User: The target is the ENTH domain of Epsin-2 from baker's yeast, and the binder is a 79-residue minibinder.
Target sequence: NMMKGYSSTQVLVRDATANDSRTPSIDTLDDLAQRSYDSVDFFEIMDMLDKRLNDKGKYWRHVAKSLTVLDYLVRFGSENCVLWCRENFYVIKTLREFRHENESGFDEGQIIRVKAKELVSLLNDEERLREER
Starting binder sequence: RRRRRRRGGDDDDDERLVARLIRAYIKLRPQLDLPRGDPAMRGYSRELKDVLKNGDPAERRELIAAFNETIAEAQRANQ

Co-folded model of the target and the binder:
């Protein structure tokens, strides 16, 4: 690995939320969910997601993909993932108002707003969340 | 007086301390109101990672206590 100090978990979550057109695979999401049960891995995953959820503008894919990963982790990862989302609920709620259009005027922020709304809905419905876990 | 100290082979207590430490950090992080690039944030992250990976029970308890005190101070400042 050319990046000093980066663990395999840090590389995995960075890849899953990369600024490109790829969609994180189910295998990658499952791997992240399994890793979320380890304390160091959990921290490394959430540290990256925290950073990328706060990205703006042209890095909207960082935000969109981080929401995708969070949604998966809330359903299939460690209970700490649920706690993290609840303690950072304001950040997720704010993303329901995320705005970004590309140079052609396409609304690239819409997918972020949809994903944020869906995650907020899931987190607010404790009975549904318990059933899906 | 009886003193708490680390004992080899007490994996259940260690796991509970790790869980408490992670939960304390999760609750602390939103209270810090620091930019991502702030050197203090890098310090918190590095210390937490080291204590999670290499720390003994006493070190974990100390960090939990420090995190909880910081949370309490932040909550009082928001009153």
């Amino acid at each position: 690995n050319m990046m000093k100090g980066y663990s395999s978990t840090q590389v995995l979550v960075r890849d899953a939320t990369a600024n490109d057109s790829r969609t994180p695979s189910i295998d990658t999401l499952d791997d992240l969910a399994q890793r979320s049960y380890d304390s160091v891995d959990f921290f490394e995953i959430m540290d990256m997601l925290d950073k990328r959820l706060n990205d703006k503008g042209k890095y909207w894919r960082h935000v969109a993909k981080s929401l995708t990963v969070l949604d998966y982790l809330v359903r299939f990862g460690s209970e700490n993932c649920v706690l993290w989302c609840r303690e950072n609920f304001y950040v997720i709620k704010t993303l329901r108002e995320f705005r970004h259009e590309n140079e052609s005027g396409f609304d690239e922020g819409q997918i972020i707003r949809v994903k944020a709304k869906e995650l907020v809905s899931l987190l607010n419905d404790e009975e549904r969340l318990r059933e899906e876990r | 007086r009886r003193r708490r100290r680390r004992r080899g082979g007490d994996d259940d207590d260690d796991e509970r301390l790790v869980a408490r430490l992670i939960r304390a950090y999760i609750k602390l992080r939103p209270q810090l109101d620091l930019p991502r690039g702030d050197p203090a944030m890098r310090g918190y992250s590095r210390e937490l990672k080291d204590v999670l990976k290499n720390g003994d029970p006493a070190e974990r308890r100390e960090l939990i206590a420090a995190f909880n005190e910081t949370i309490a101070e932040a909550q009082r400042a928001n009153q």
All structures and binding outcomes here are computed estimates drawn from predicted interfaces, and nothing has been measured. Step 1 makes one swap in the binder, L52→K on helix 2. How does it fare?

Advisor: It comes out far behind the starting design in the prediction, so the starting design stays as the incumbent. L52 lies against the target's S39 and V40. With K there, the model no longer settles on a trustworthy placement for the binder. A likely reason is that a greasy side chain has given way to a charged one where the neighbours offer no opposite charge.

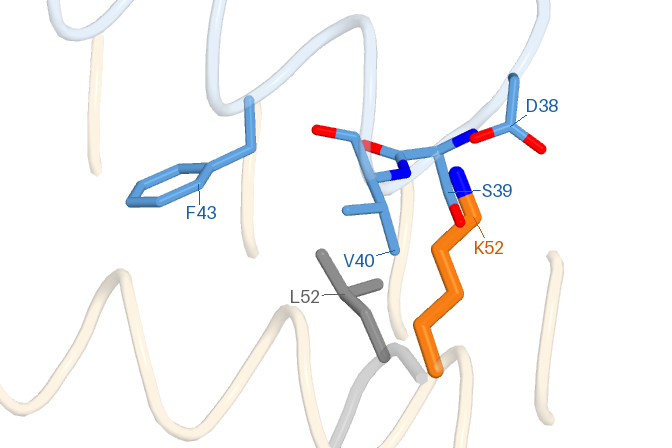
L52→K in close-up, with the old side chain gray, the new one orange and the target's D38, S39, V40 and F43 blue. Dashes in these pictures mark polar contacts in a single prediction; the text follows the consensus of the predictions, so the two can differ.

User: Step 2 stays on helix 2 of the incumbent: K49→L. What happens?

Advisor: This swap is predicted to be strongly deleterious, and the incumbent is unchanged. K49 does two jobs: it rests against the target's F43 and E44, and it forms a salt bridge with E44. L could still offer a greasy surface to F43, but it has no charge to pair with E44. The variant's placement is not predicted with confidence, which fits the charge being important here.

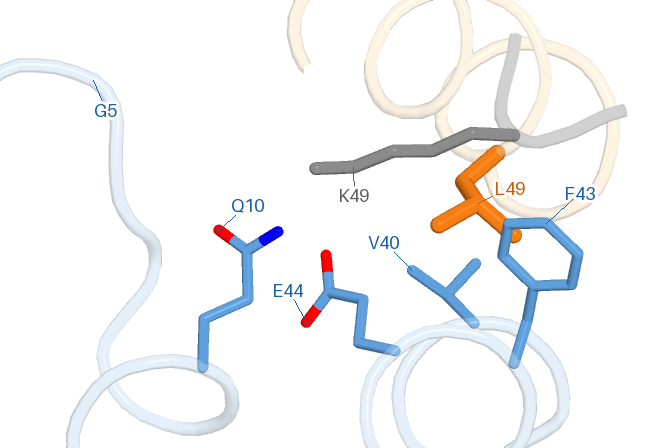
K49→L in close-up, with the target's G5, Q10, V40, F43 and E44.

User: Step 3 moves to helix 1: I26→Y. Better or worse?

Advisor: Worse: the swap is predicted to weaken binding, and the incumbent holds. I26 sits among four target residues, F42, L83, W84 and E87. Y is larger and carries a polar hydroxyl, so it may not fit the space that I fills. The model finds no dependable pose for the variant, so it shows no new contacts to weigh against the old ones.

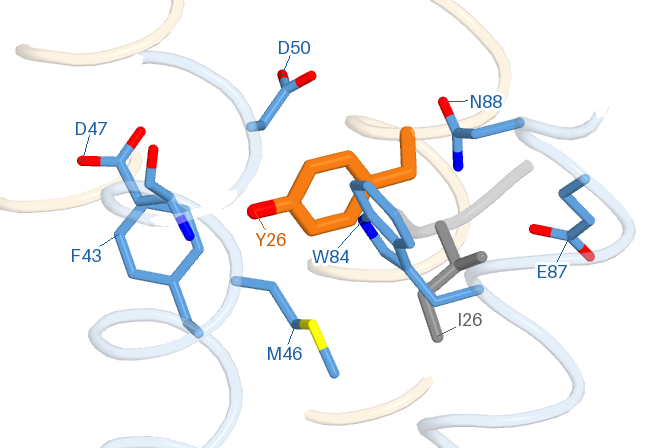
I26→Y in close-up, with the target's F43, M46, D47, D50, W84, E87 and N88.

User: Step 4 is R29→N, also on helix 1. How does that go?

Advisor: The variant is predicted to bind much more weakly, so R29 stays in the incumbent. R29 forms a salt bridge with the target's D50. N is polar but uncharged, so it cannot replace that pairing, and the predicted complex loses its definition. The lost charge is the simplest inference.

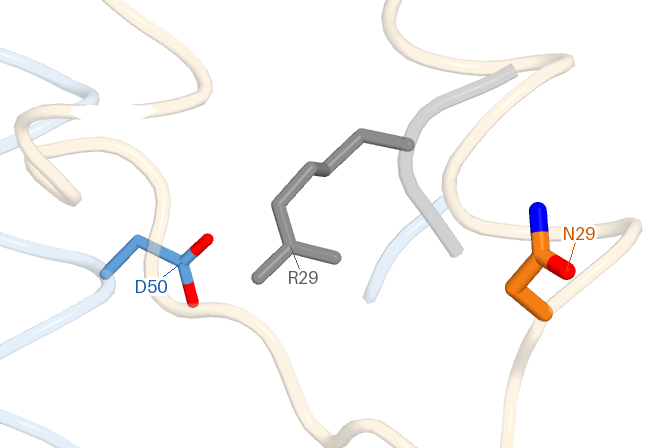
R29→N in close-up, the variant laid onto the earlier design's pose, with the target's D50.

User: Step 5 is P30→S, next door on helix 1. What does the prediction say?

Advisor: It puts the variant behind the incumbent, which is kept. P30 lies against the target's E87. S is smaller and polar, and perhaps too short to make up for the contact it removes. Its pose is too uncertain to show whether S finds a partner of its own.

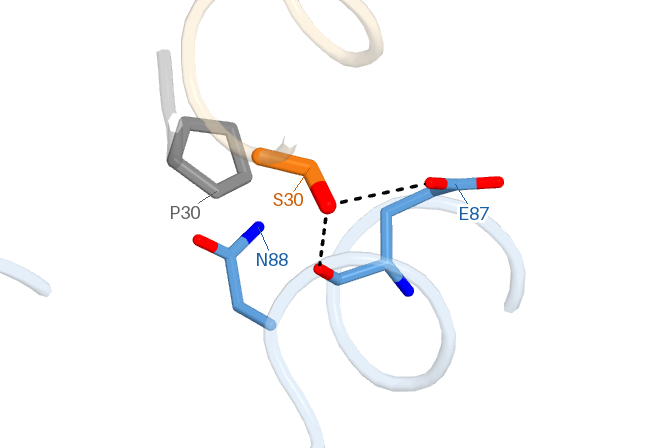
P30→S in close-up, with the target's E87 and N88.

User: Step 6 goes to the loop after helix 1: R36→W. Does it help?

Advisor: No, it is predicted to be very harmful, and the incumbent remains. R36 rests against the target's K51. W brings a large, uncharged aromatic ring, and the model cannot place the resulting binder reliably. Bulk may be the trouble, but one contact with K51 is thin evidence, so the cause stays open.

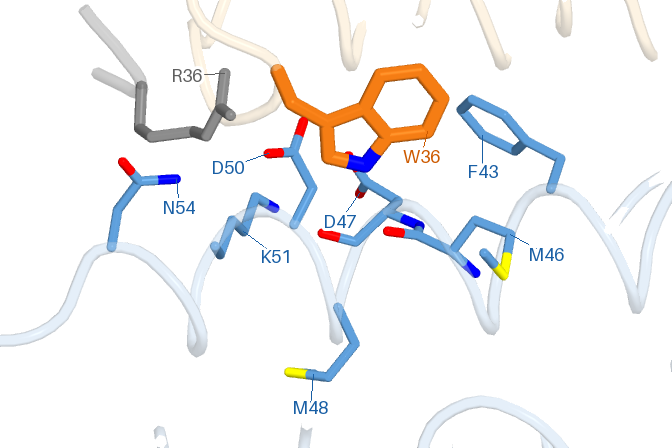
R36→W in close-up, the variant laid onto the earlier design's pose, with the target's F43, M46, D47, M48, D50, K51 and N54.

User: Step 7 returns to helix 2 with K49→Q. How does this one compare with the incumbent?

Advisor: It falls far behind in the prediction, and K49 is retained. Q is polar, as K is, but has no charge, so the salt bridge with the target's E44 cannot form. As with K49→L in step 2, confidence in the pose is lost. One swap was greasy and the other polar; what they share is the missing positive charge, which is therefore the likeliest explanation.

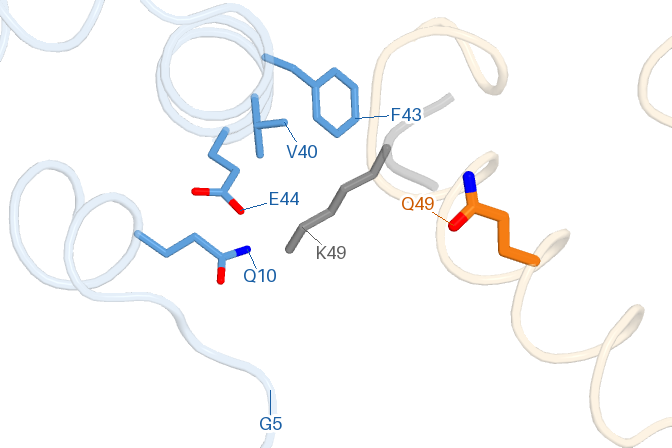
K49→Q in close-up, the variant laid onto the earlier design's pose, with the target's G5, Q10, V40, F43 and E44.

User: Step 8 is L48→R, one position earlier on helix 2. What is the outcome?

Advisor: A large predicted loss of binding, so the incumbent does not change. L48 lies against the target's F43, a greasy side chain meeting an aromatic one. R puts a long, charged group there instead, and the binder's placement becomes unreliable. The mismatch between charge and a nonpolar surface is a reasonable inference.

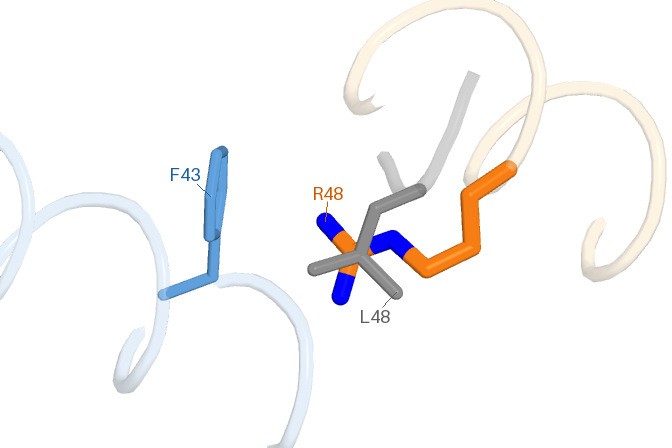
L48→R in close-up, the variant laid onto the earlier design's pose, with the target's F43.

User: Step 9 comes back to position 30 on helix 1, this time with P30→Q. How does it fare?

Advisor: It comes out ahead in the prediction, so Q30 is carried forward and this design becomes the incumbent. Where P30 only rested against the target's E87, the side chain of Q30 hydrogen-bonds to the backbone of E87. The binder also shifts: R23 and K27 both gain salt bridges with E87, while R23 leaves L83 and I26 leaves F42 and L83. Q is longer than the S of step 5, which may be why it can reach a partner. The trade is greasy contact for polar contact around E87.

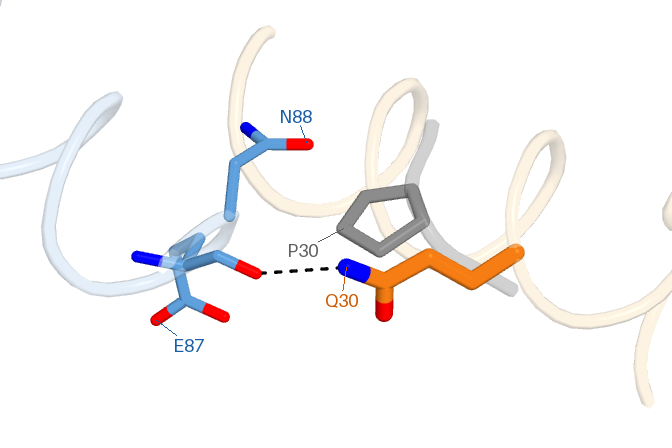
P30→Q in close-up, with the target's E87 and N88.

User: Step 10 tries L52→A on the new incumbent. What happens at that helix 2 position?

Advisor: The swap is predicted to be deleterious, and L52 stays. In the current pose L52 lies against the target's S39. A is also nonpolar but much smaller, so it covers less of the surface, and the model loses a clear pose. Together with L52→K in step 1, this suggests that the position wants greasy bulk, not merely an absence of charge.

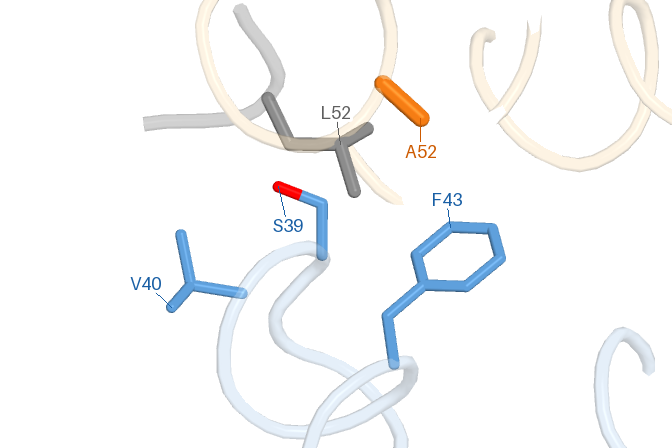
L52→A in close-up, with the target's S39, V40 and F43.

User: Step 11 makes three swaps on helix 1 at once: V18→R, I22→R and K27→R. What is the result?

Advisor: The trio is predicted to weaken binding greatly, and none of the three is kept. V18 is only lightly in touch with the target's S39 and N80, I22 rests against F42, and K27 forms a salt bridge with E87. Two of the swaps put charge where there were greasy side chains, a poor match for F42 in particular. The third keeps its charge. No dependable pose emerges, and because the swaps came together, the blame cannot be divided.

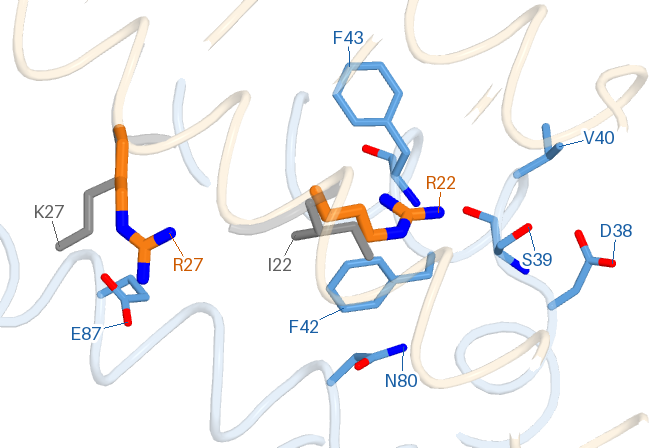
I22→R and K27→R in close-up, the variant laid onto the earlier design's pose, with the target's D38, S39, V40, F42, F43, N80 and E87.

User: Step 12 combines Y25→I on helix 1 with S45→T and L48→F on helix 2. Ahead or behind?

Advisor: Far behind in the prediction, so the incumbent keeps all three original residues. All three positions surround the target's F43: Y25 and L48 lie against it, and S45 makes only marginal contact. The swaps are fairly conservative, yet the binder is no longer placed with confidence. Changing several shapes around one aromatic ring may upset the fit, but nothing here shows which swap matters most.

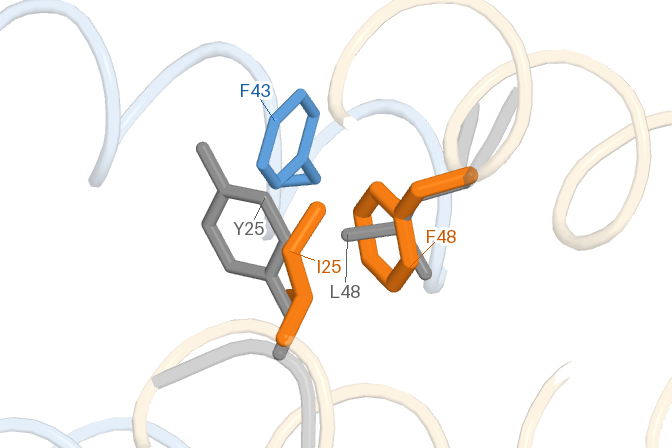
Y25→I and L48→F in close-up, the variant laid onto the earlier design's pose, with the target's F43.

User: Step 13 takes R36→K in the loop with L48→Y and L52→D on helix 2. How does the set do?

Advisor: It is predicted to be severely harmful, and the incumbent stands. R36 now does more than in the starting design: it forms salt bridges with the target's D47 and D50, hydrogen-bonds to the backbone of D47, and lies against D50 and K51. K keeps the positive charge. L48 touches F43 and L52 touches S39, and both become more polar, with D adding a negative charge. Losing greasy surface on helix 2 is a plausible cause, though the set cannot be untangled.

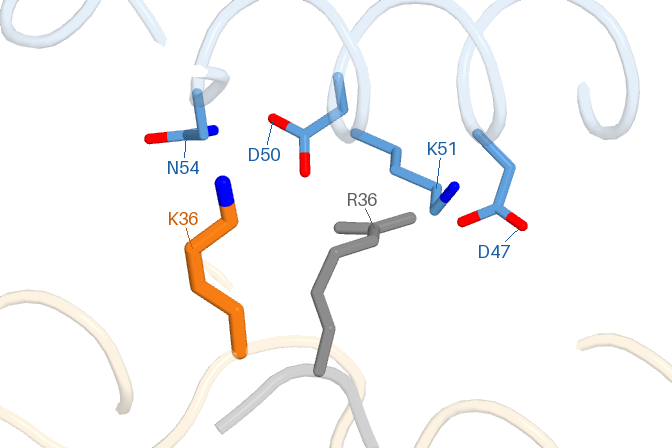
R36→K in close-up, the variant laid onto the earlier design's pose, with the target's D47, D50, K51 and N54.

User: Step 14 is a single swap on helix 2, S45→N. What does it do?

Advisor: It is predicted to bind more weakly, so S45 remains. The residue itself makes the same marginal contact with the target's F43 before and after. The changes lie elsewhere, as the binder shifts. I22 gains contact with F43, but R29 ends up near K51, which has the same charge. I26 leaves E87, K27 loses its salt bridge there, and Q30 loses its hydrogen bond. N is larger than S, which might push the helix out of place.

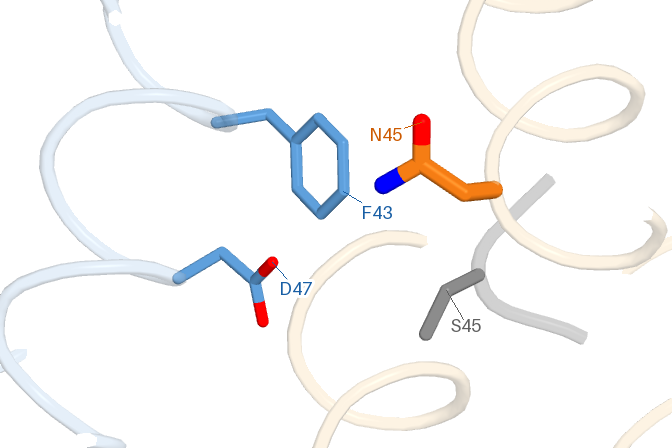
S45→N in close-up, with the target's F43 and D47.

User: Step 15 revisits helix 1 with R29→Y. Any different from before?

Advisor: No, it too lands far behind the incumbent in the prediction, and R29 is kept. In the current pose R29 only skims the target's D47 and D50, but both are acidic. Y has size and an aromatic ring but no positive charge, and the pose is no longer reliable. N at this position failed in the predictions as well, so charge is the most economical explanation for both.

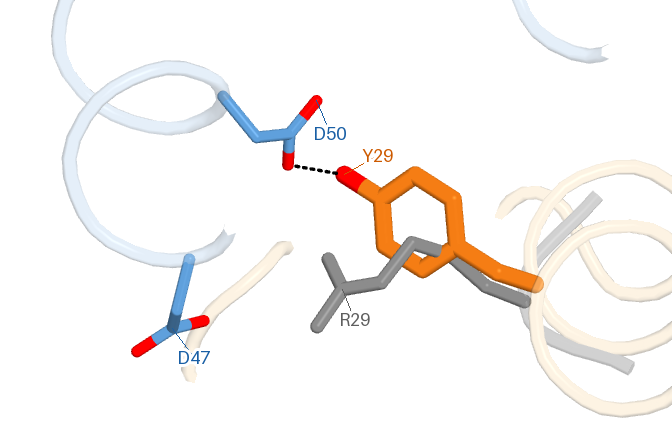
R29→Y in close-up, with the target's D47 and D50.

User: Step 16 joins R4→S near the start of the chain, R23→K on helix 1 and R36→H in the loop. What does the prediction give?

Advisor: Much tighter binding: the set comes out far ahead, and all three swaps are carried into the new incumbent. Position 4 has no lasting contact with the target before or after. K23 stays against the target's E87 and hydrogen-bonds to its backbone, in place of R23's salt bridge. H36 gives up R36's contacts with D47, D50 and K51 and rests against Y6. As the binder shifts, V18 reaches F42, I22 reaches F43 and I26 reaches D50.

The E87 contacts of I26, K27 and Q30 disappear, the same ones lost in step 14, so they do not decide the ranking by themselves. Better greasy contact with F42 and F43 may contribute, but no single swap can claim the gain.

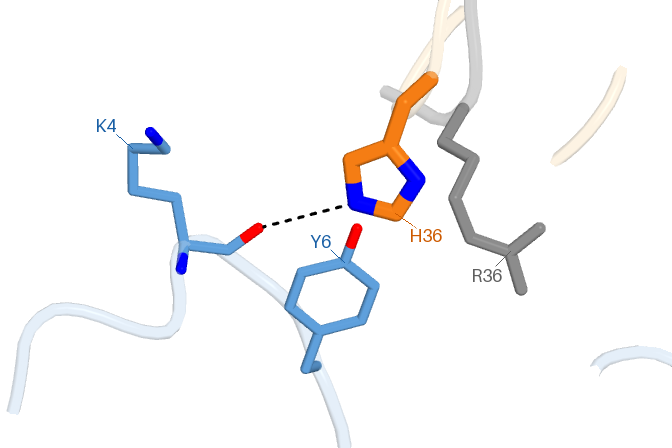
R36→H in close-up, the old binder laid onto the new pose, with the target's K4 and Y6.

User: Step 17 returns to helix 1 with K27→R alone. How does it rank?

Advisor: It is predicted to be harmful, so K27 stays. In this pose neither K27 nor R27 has a steady contact with the target, and the charge is the same. The one recorded difference is that V18 loses its contact with the target's F42. That is in keeping with a weaker prediction, but why a swap at position 27 should cause it is unclear.

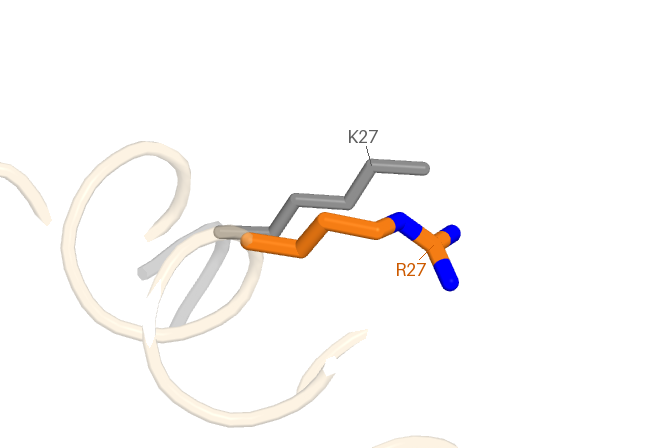
K27→R in close-up, with no target residue near enough to be drawn.

User: Step 18 is R20→N, also on helix 1. Helpful or harmful?

Advisor: Very harmful, according to the prediction, and R20 is retained. Both R20 and N20 make only slight contact with the target's E87. Elsewhere H36 gains contacts with D47 and M48, while R29 moves away from K51. Those changes look favorable if anything, so the contacts do not account for the size of the drop. Losing a positive charge near acidic E87 is one possibility.

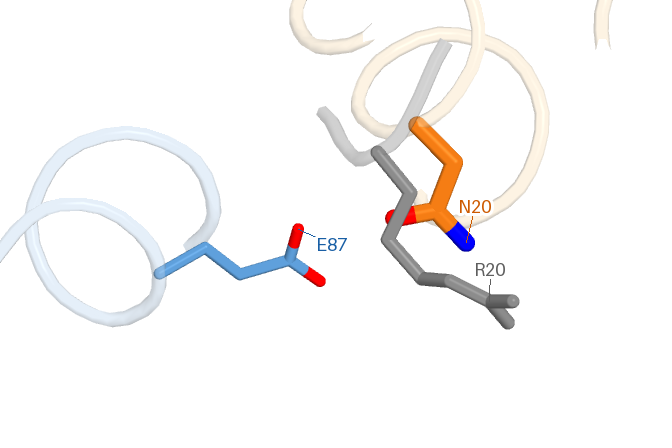
R20→N in close-up, with the target's E87.

User: Step 19 is D50→A on helix 2, meaning the binder's own D50. What happens?

Advisor: The swap is predicted to be beneficial, and A50 joins the incumbent. Neither the binder's D50 nor A50 has a lasting contact with the target, so the effect is indirect. On helix 1, E15 and R16 gain contact with the target's L83, and R16 also reaches R86. R29 loses its salt bridge with the target's D50 and moves away from K51. Removing a negative charge that had no partner on the target may help, but the contacts do not show how.

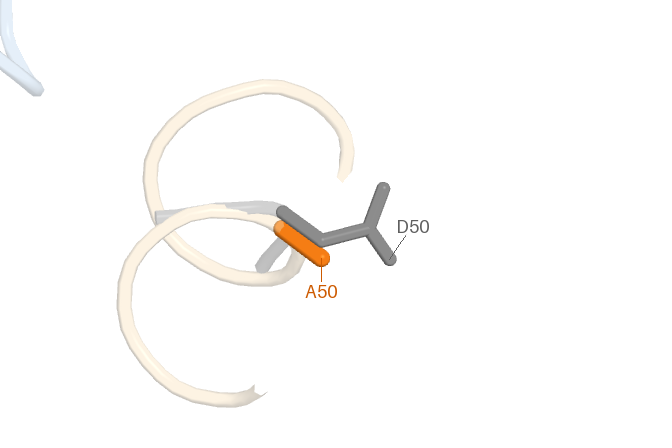
D50→A in close-up, with no target residue near enough to be drawn.

User: There are no further swaps. Which design is the overall best, and what does this target want from a binder?

Advisor: The design from step 19 is the overall best, predicted to bind far more tightly than the starting one. It carries P30→Q, R4→S, R23→K, R36→H and D50→A.
Final binder sequence: RRRSRRRGGDDDDDERLVARLIKAYIKLRQQLDLPHGDPAMRGYSRELKAVLKNGDPAERRELIAAFNETIAEAQRANQ

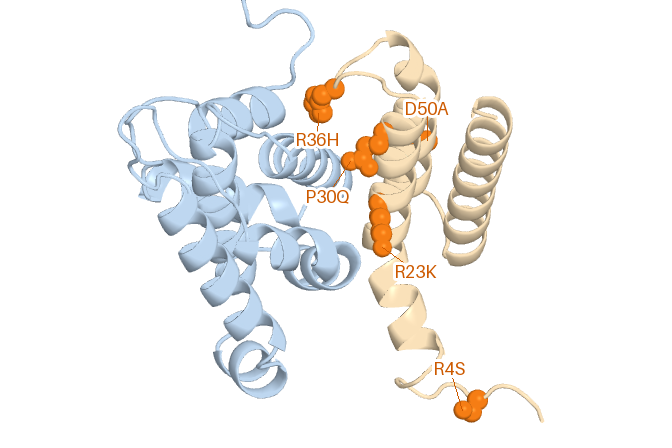
The whole final complex, with the target pale blue, the binder pale orange, and the side chains that differ from the start as orange spheres.

The predictions favor a greasy face set against the target's F42 and F43. In the final model V18, I22, Y25, L48 and L52 all meet one or both. L48 is best left greasy, since R alone is predicted to cost a great deal; F and Y were tried there only alongside other swaps. L52 wants bulk as well: both K and the smaller A fall behind. Its backbone also hydrogen-bonds to the target's S39. I26 is favored over Y.

Around that face, positive charge suits the target's acidic residues. K49 pairs with E44, and neither L nor Q can stand in for it. R29 pairs with D47 in the final model, and both N and Y fall far behind. Near E87, the final model places R16, K23 and R20. R20 is favored over N, although its contacts don't fully explain why.

Some positions call for a particular side chain more than a type. At position 30, Q is favored over P, and S falls behind P, yet Q30's bond to E87 is absent from the final model. At position 36, W fares badly. H reaches D47, M48 and K51 in the final model, but it arrived with two other swaps, so its own worth is unproven. K27 is favored over R and S45 over N, for reasons the contacts leave unclear.

What to avoid, then, is charge pointed at F43, loss of bulk at L52, and loss of positive charge at K49 or R29. It also pays to look beyond direct contacts: D50→A touches nothing on the target, yet is predicted to help.